The starting design is a 70-residue minibinder set against a CobQ/CobB/MinD/ParA nucleotide binding domain-containing protein from Halobacteria. All structures and binding outcomes here are computed, with none measured experimentally.

Target: MWCRHVARRHPNGEHFLSSSITIPPMKVAVSGKGGSGKTTISGTLSRALASEGYDVLAIDDDENPNLALTVGVPREQPVPPVPNDLLERVELPNGETELELSKSPEEIIEQHGTDAPDGIQLLKMGEVDHAGSGCMCRAHSTAREVLSGVVETRDEVTVMDMVAGVEHLGRGTTKDVDVLLVVVEPYYKSLETGRRTRDLAAELDIPEVQVVANKVRDDADREAIEEFCADNDLTITSVVPYDDAIRRADQEGTAPYDYDPEGPAVTAVAELADDLLSRHH

Starting design: SLFDDDDDDDDEIREEYDREHRRFNRRLFRRRGGDDDDEDAFERFFDRSLPGYEDDREEYVRELRRRRRR

The two are predicted to dock like this:
Amino acid sequence: MWCRHVARRHPNGEHFLSSSITIPPMKVAVSGKGGSGKTTISGTLSRALASEGYDVLAIDDDENPNLALTVGVPREQPVPPVPNDLLERVELPNGETELELSKSPEEIIEQHGTDAPDGIQLLKMGEVDHAGSGCMCRAHSTAREVLSGVVETRDEVTVMDMVAGVEHLGRGTTKDVDVLLVVVEPYYKSLETGRRTRDLAAELDIPEVQVVANKVRDDADREAIEEFCADNDLTITSVVPYDDAIRRADQEGTAPYDYDPEGPAVTAVAELADDLLSRHH
Amino acid sequence: SLFDDDDDDDDEIREEYDREHRRFNRRLFRRRGGDDDDEDAFERFFDRSLPGYEDDREEYVRELRRRRRR
């Protein structure tokens, strides 16, 4: 009989069990057009998963990063990005060279990660490093190589808050993504961008794309999103209501999960966390 | 234009985008209790969707053109 082990942290932050056979922890990417609330979804989802006892790695891959505040790192606490000098050129047996990380994923998280509430490790990605390639299809970057290595090898449940569309992850990372959440609002551009993102994700062999309908104010909003998704064969996994507490939490520099843990938006995201775990565990 | 066989294709893409954008907003207007026979009310509602519209549409045209050339 095969015993399955998941990356689960005891409430006091200690790991008490290990087994010889495990299912890899869930790897979630979160995308959305700017202003969609994707970072709120990413940060709140990370907190909900951690409160369930999972080890969570939150990755901020946004050029204008806000994930730290949203997972609960105080505004005044510095969150240094992963350094852009972690690639080194190595010579292969065939005489060619390639770029490799100078540190293991474990070392990178330990040395460059930031502790967040509930034992979450936060990794803030740096800017893309143009490491001497003149061709975008051959460009290597510290951020891309760190992201790929971390997602491939780490046992934490991973939540990636993305700066751009899924195409910027690269196949080294997308091959390990279990589900892409596309955060949309009840207006055409947001929904149309979500549909295009699903099409790109299919080209990159991401196995599951789910829509998170955000800032839903009423039945008209919900039905409009549902109709668009039905017309375009998109799957809705969560409906997150508009919640003014999200705006107030931001004004106070407090994570939504801490500000209003029983609020309607936080509750909806906690239900999303449970749904994702039931499908991937 | 002699230089730009793609101009007619791009205009077709823009027209489709414009049509689908308007259709979406018409459906939403109705779901919120809007009167389909009151075009002035719909146009006021629709106008709220227009900030940034042209940039969004041109981004869509550029992306769709790149994908169709593959």

Binder helix 1 places Y17, E20, H21 and F24 against target Y188, then runs past target A220, where its arginines meet acidic side chains. Binder helix 3 lies along target K189, E192, R196 and E203. Below, substituted residues are the binder's and their contact partners are the target's.

The first mutant, E20I/E59S, replaces a glutamate resting on Y188 and another that only grazes K33 and R196. Predicted binding worsens sharply relative to the starting design. No reliable pose emerges; lost charge near basic target residues may contribute, but the two substitutions cannot be separated.

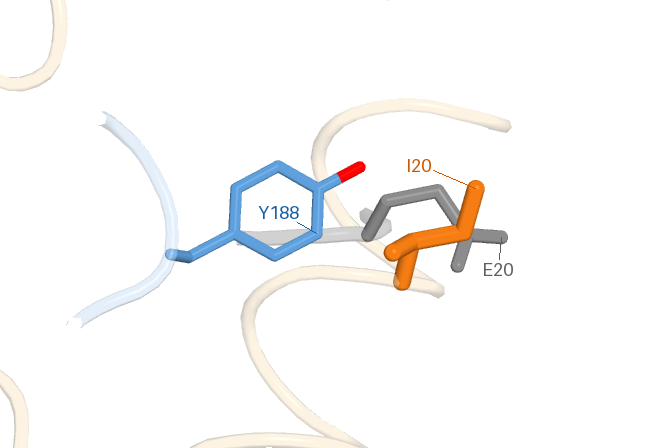
E20I beside target Y188, with the old side chain in gray, the new one in orange and target residues in blue. Each close-up shows one of several predicted models, with close polar atoms joined by dashes; a bond that most other predictions lack is treated as absent in the text.

R62A shortens a helix 3 arginine with no persistent target contact. It has essentially no effect on predicted binding and is not retained. Alanine makes no stable contact either, suggesting that this position lies outside the interface.

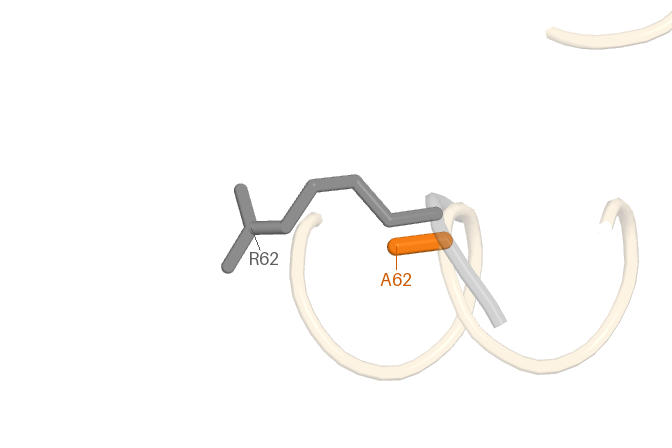
R62A, with no target residue close enough to be drawn.

Y17Q replaces a helix 1 tyrosine that lies against Y188. With it in place, the binder is predicted to fall far short of the current lead, still the starting design. The complex can no longer be modelled with confidence, probably because flexible, polar glutamine cannot reproduce the contact between aromatic rings.

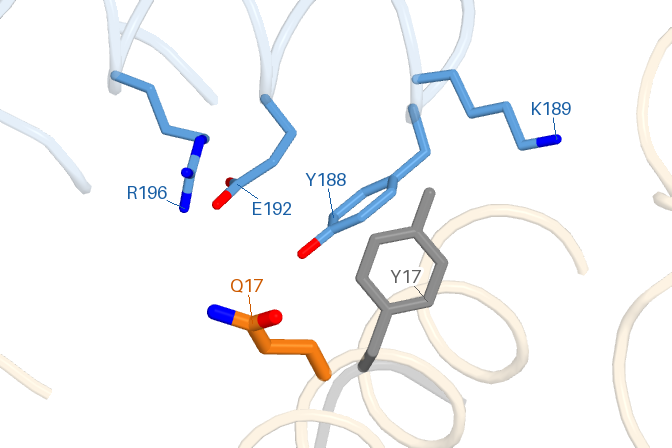
Y17Q with target Y188, K189, E192 and R196.

E63W replaces a helix 3 glutamate that both packs against R196 and forms a salt bridge with it. After this substitution, the binder is expected to bind more tightly, and the mutant becomes the current lead. Tryptophan keeps the packing without the salt bridge. Its broad ring plausibly suits arginine, which offers a long aliphatic stem and a flat, charged tip.

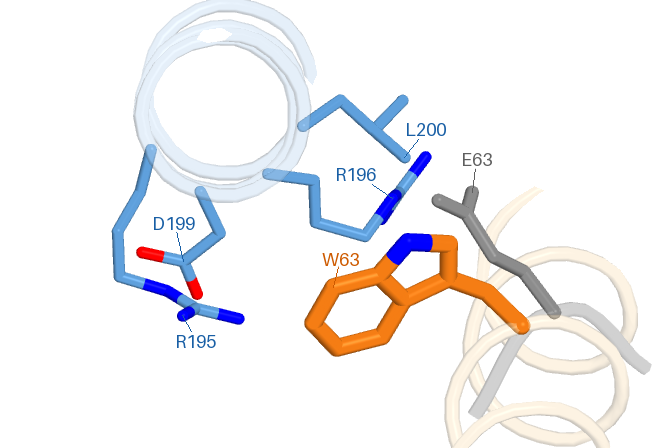
E63W with target R195, R196, D199 and L200.

R23K/R32I alters two helix 1 arginines: R23 pairs with D231 in the current lead, while R32 pairs with D218 and D221 and touches A220. The predictions rate this mutant a heavy loss for binding, and it has no dependable pose. Lysine preserves charge whereas isoleucine removes it, making position 32 the likelier cause, though this pair cannot establish that.

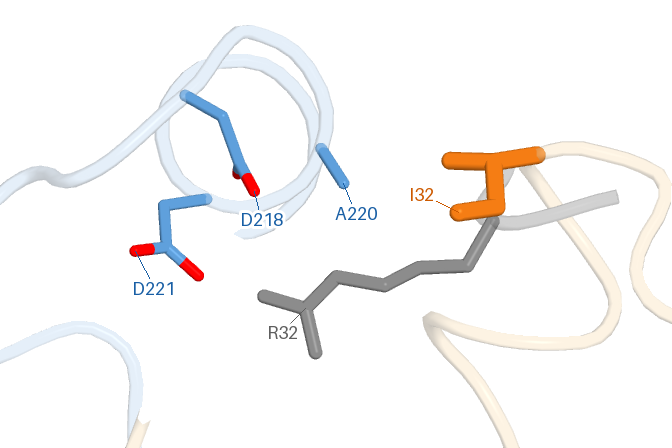
R32I with target D218, A220 and D221.

In R31Q/E59R, the original R31 lies against A220 and E223 and forms salt bridges with E223 and E227, while E59 now pairs with R196. Modelled binding deteriorates greatly, leaving the binder's placement uncertain. Arginine at 59 could repel R196, although a contribution from glutamine at 31 cannot be excluded.

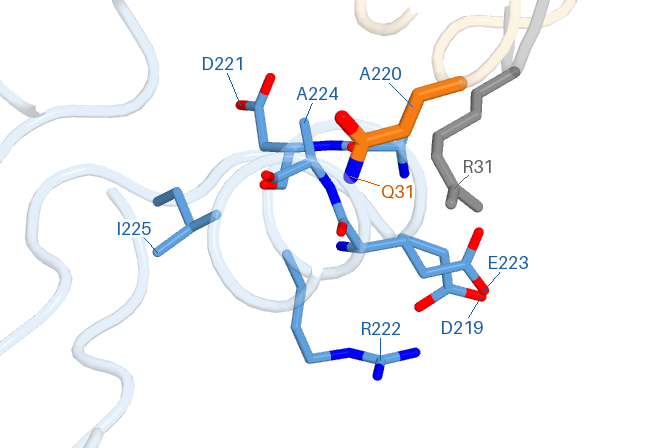
R31Q laid onto the earlier design's pose, with target residues D219 through I225.

R31G/D56K removes the same arginine along with an aspartate that packs against K189 and pairs with both K33 and K189. The combination severely weakens predicted binding, and no convincing pose is found. Either change could be responsible: glycine gives up side-chain packing and tends to destabilize helices, while lysine brings positive charge toward two target lysines.

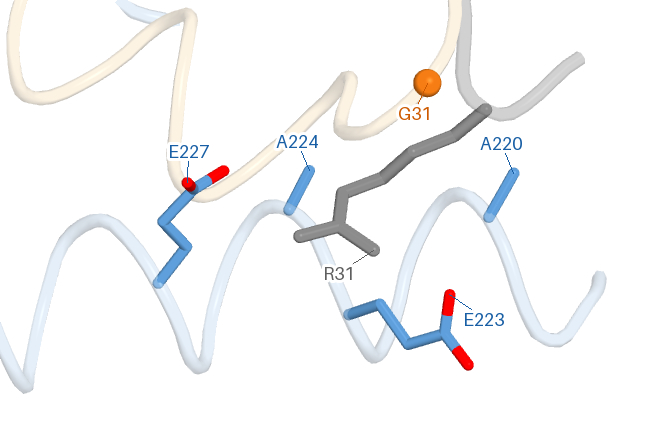
R31G laid onto the earlier design's pose, with target A220, E223, A224 and E227.

R27N/R66W replaces R27, which rests on E227 and pairs with E227 and D231, and R66, which has no lasting target contact. With both in place, the binder is predicted to outbind the current lead, and both are carried forward alongside E63W.

N27 hydrogen-bonds to E227, while W66 makes no stable contact in this model. Elsewhere, Y17 reaches E192, and E20 gains a hydrogen bond to Y188 and a salt bridge with R195, although D56 loses its salt bridge with K189. A subtle reseating of helix 1 may explain the gain, but neither substitution can be credited alone.

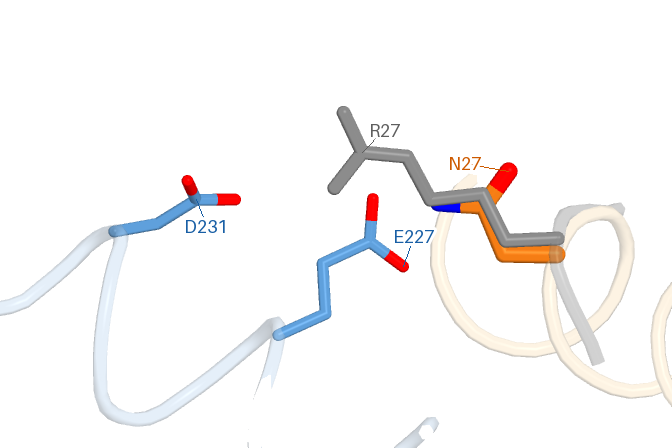
R27N with target E227 and D231.

E20Y/E59I replaces E20, now engaged with Y188 and R195, and E59, now paired with K189 and R196. After these substitutions, the binder is expected to bind far more loosely. Y20 keeps only the packing on Y188, and I59 merely brushes R196. Binder P51, W63 and R67 gain contacts, but the Y17–E192, N27–E227 and R32–D218 contacts disappear. Nonpolar surface seems a poor exchange for acids facing basic residues.

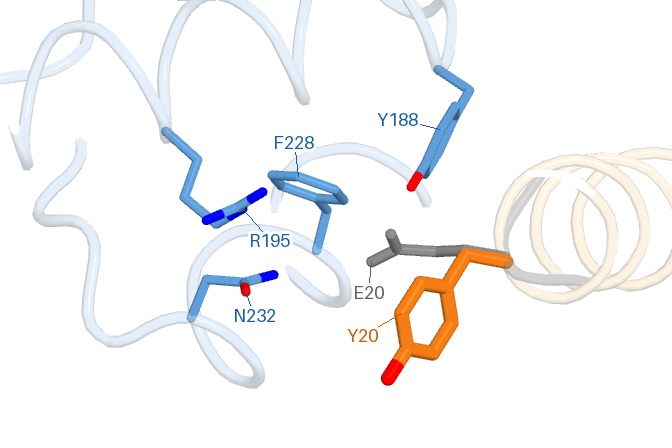
E20Y with target Y188, R195, F228 and N232.

R31A/W63R changes R31, which covers A220, E223 and A224 and pairs with E223 and E227, and W63, which lies against R196 and L200. By prediction, this is a major setback for binding. A31 reaches only A220, and R63 still touches R196 but puts like charges together. N27 gains packing on E227 while Y17 loses E192. Reduced coverage and repulsion could both contribute.

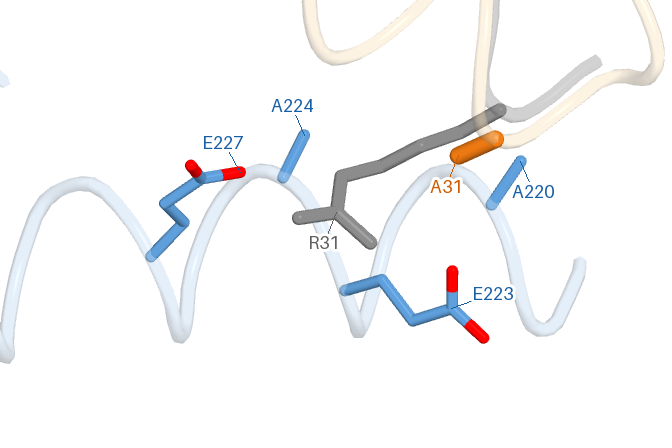
R31A with target A220, E223, A224 and E227.

R31L changes that same arginine alone, with its packing and its salt bridges to E223 and E227. Computed binding improves, and the substitution joins the current lead. Leucine keeps the packing on A220, E223 and A224, though the salt bridges and the Y17–E192 contact are gone. Two alanines and a glutamate's stem apparently form a patch that suits a nonpolar side chain, so lost charge at 31 is unlikely to explain the earlier losses.

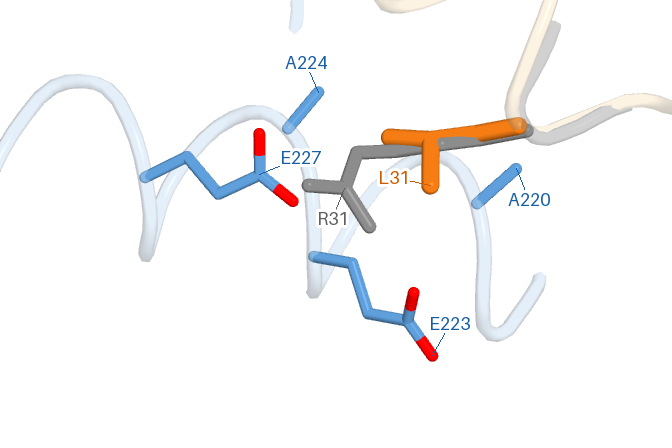
R31L with target A220, E223, A224 and E227.

R32L makes the same exchange at the neighbouring arginine, which pairs with D218 and D221 and touches A220. It greatly weakens predicted binding, and the binder has no well-defined pose. Together with the mutant containing R32I, this suggests that the two aspartates need a positively charged partner that a hydrophobic residue cannot replace.

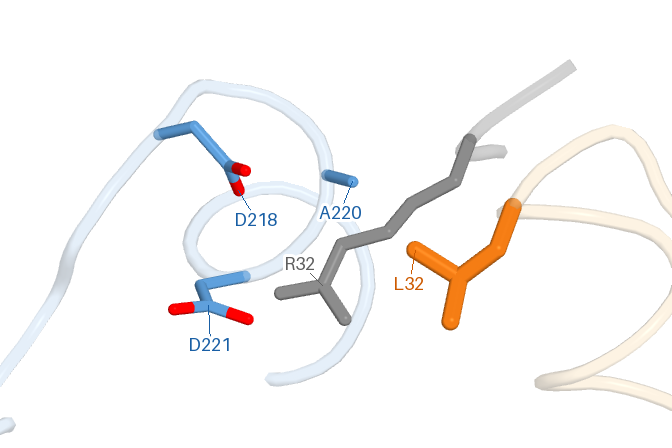
R32L with target D218, A220 and D221.

E20Y/D56R replaces E20, with its contacts to Y188 and R195, and D56, which rests on K189 and shares a backbone hydrogen bond with it. The modelled binder appears to underperform the current lead by a wide margin and cannot be placed reliably. Losing the R195 salt bridge and adding positive charge beside K189 are both plausible causes.

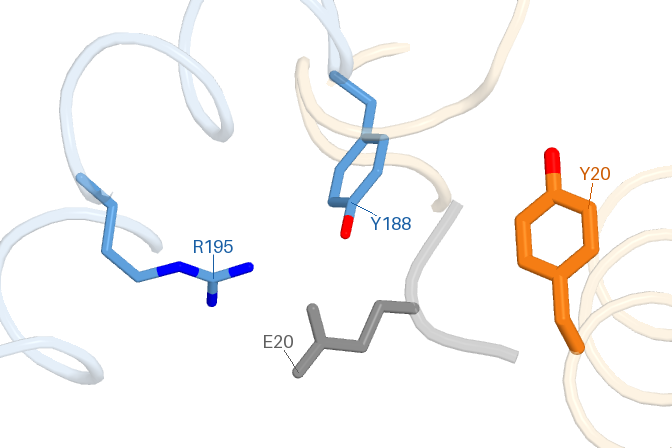
E20Y laid onto the earlier design's pose, with target Y188 and R195.

L31M/E59K changes the leucine on A220, E223 and A224 and the glutamate paired with K189 and R196. Afterwards, the binder is expected to bind much less tightly. M31 retains leucine's contacts, whereas K59 loses the salt bridges and approaches the like-charged K33. Y17 regains E192, and D56 trades its backbone hydrogen bond for salt bridges with K33 and K189. The charge reversal is the likelier cause, though it is not isolated.

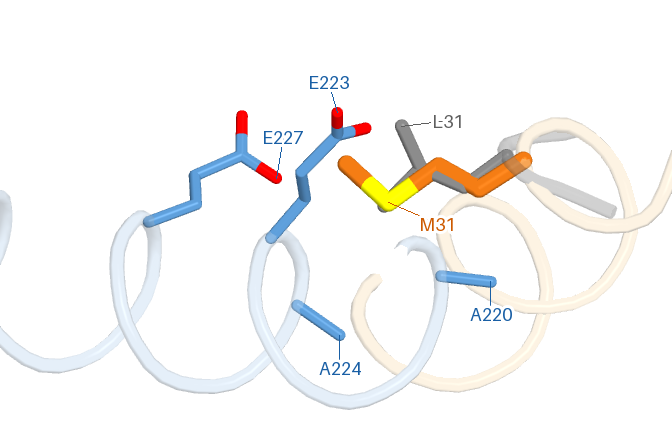
L31M with target A220, E223, A224 and E227.

L31F puts an aromatic ring in place of the leucine covering A220, E223 and A224. The predictions class it as roughly neutral for binding, so leucine stays. Phenylalanine extends the packing to E227, and binder L28 gains A224. The patch seems to accept a larger nonpolar group without rewarding the extra contact.

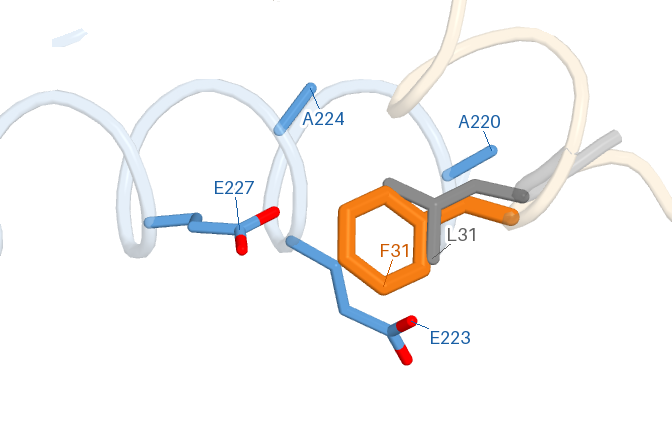
L31F with target A220, E223, A224 and E227.

F24E replaces the helix 1 phenylalanine nestled among P186, Y187, Y188, L191 and A224. Predicted binding falls steeply, and no credible pose remains. Glutamate probably fails to fill this hydrophobic pocket and pays a penalty for burying its charge.

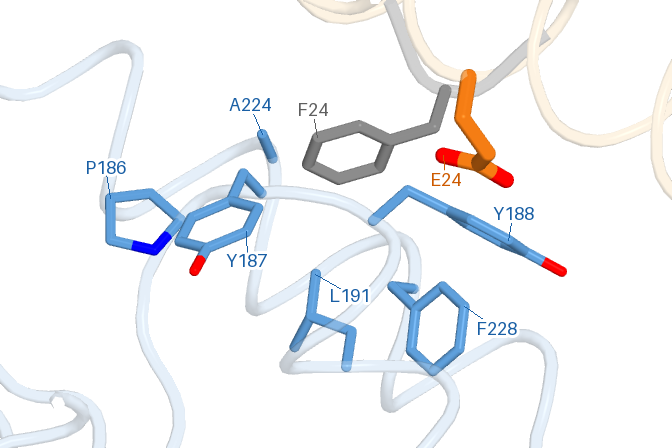
F24E laid onto the earlier design's pose, with target P186, Y187, Y188, L191, A224 and F228.

The best design overall carries R27N/R31L/E63W/R66W and is predicted to bind far better than the starting design. In its confidently modelled interface, W66 packs against L200, and binder R67 and R70 pair with E203.

Final design: SLFDDDDDDDDEIREEYDREHRRFNRNLFRLRGGDDDDEDAFERFFDRSLPGYEDDREEYVRWLRWRRRR

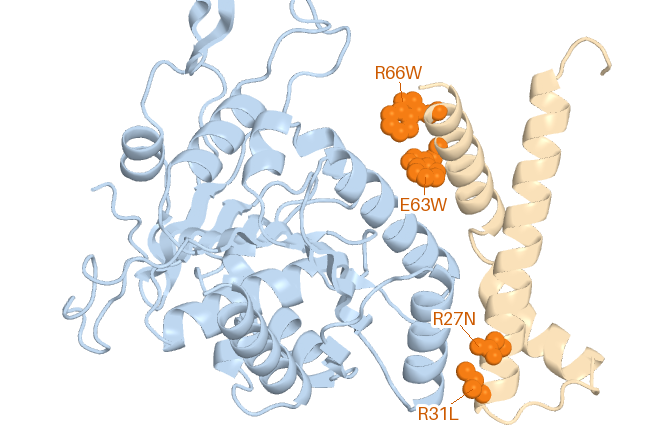
The whole final complex, with the target in pale blue, the binder in pale orange and side chains that differ from the start as orange spheres.

For this target, the predictions favor a nonpolar core flanked by complementary charges. On binder helix 1, they favor aromatics at 17 and 24 against target Y188 and the adjoining pocket, leucine or phenylalanine at 31 over target A220 and A224, and arginine at 32 facing target D218 and D221. On helix 3, they favor tryptophan at 63 against target R196. N27 and W66 are supported only as a pair, and position 62 tolerates alanine.

Acids at binder positions 20, 56 and 59 appear to suit target R195, K189 and R196, although each was changed only alongside another substitution. The predictions argue against polar replacements for Y17 or F24, a hydrophobic residue at 32 and, less directly, very small residues at 31 or positive charge at 56, 59 or 63.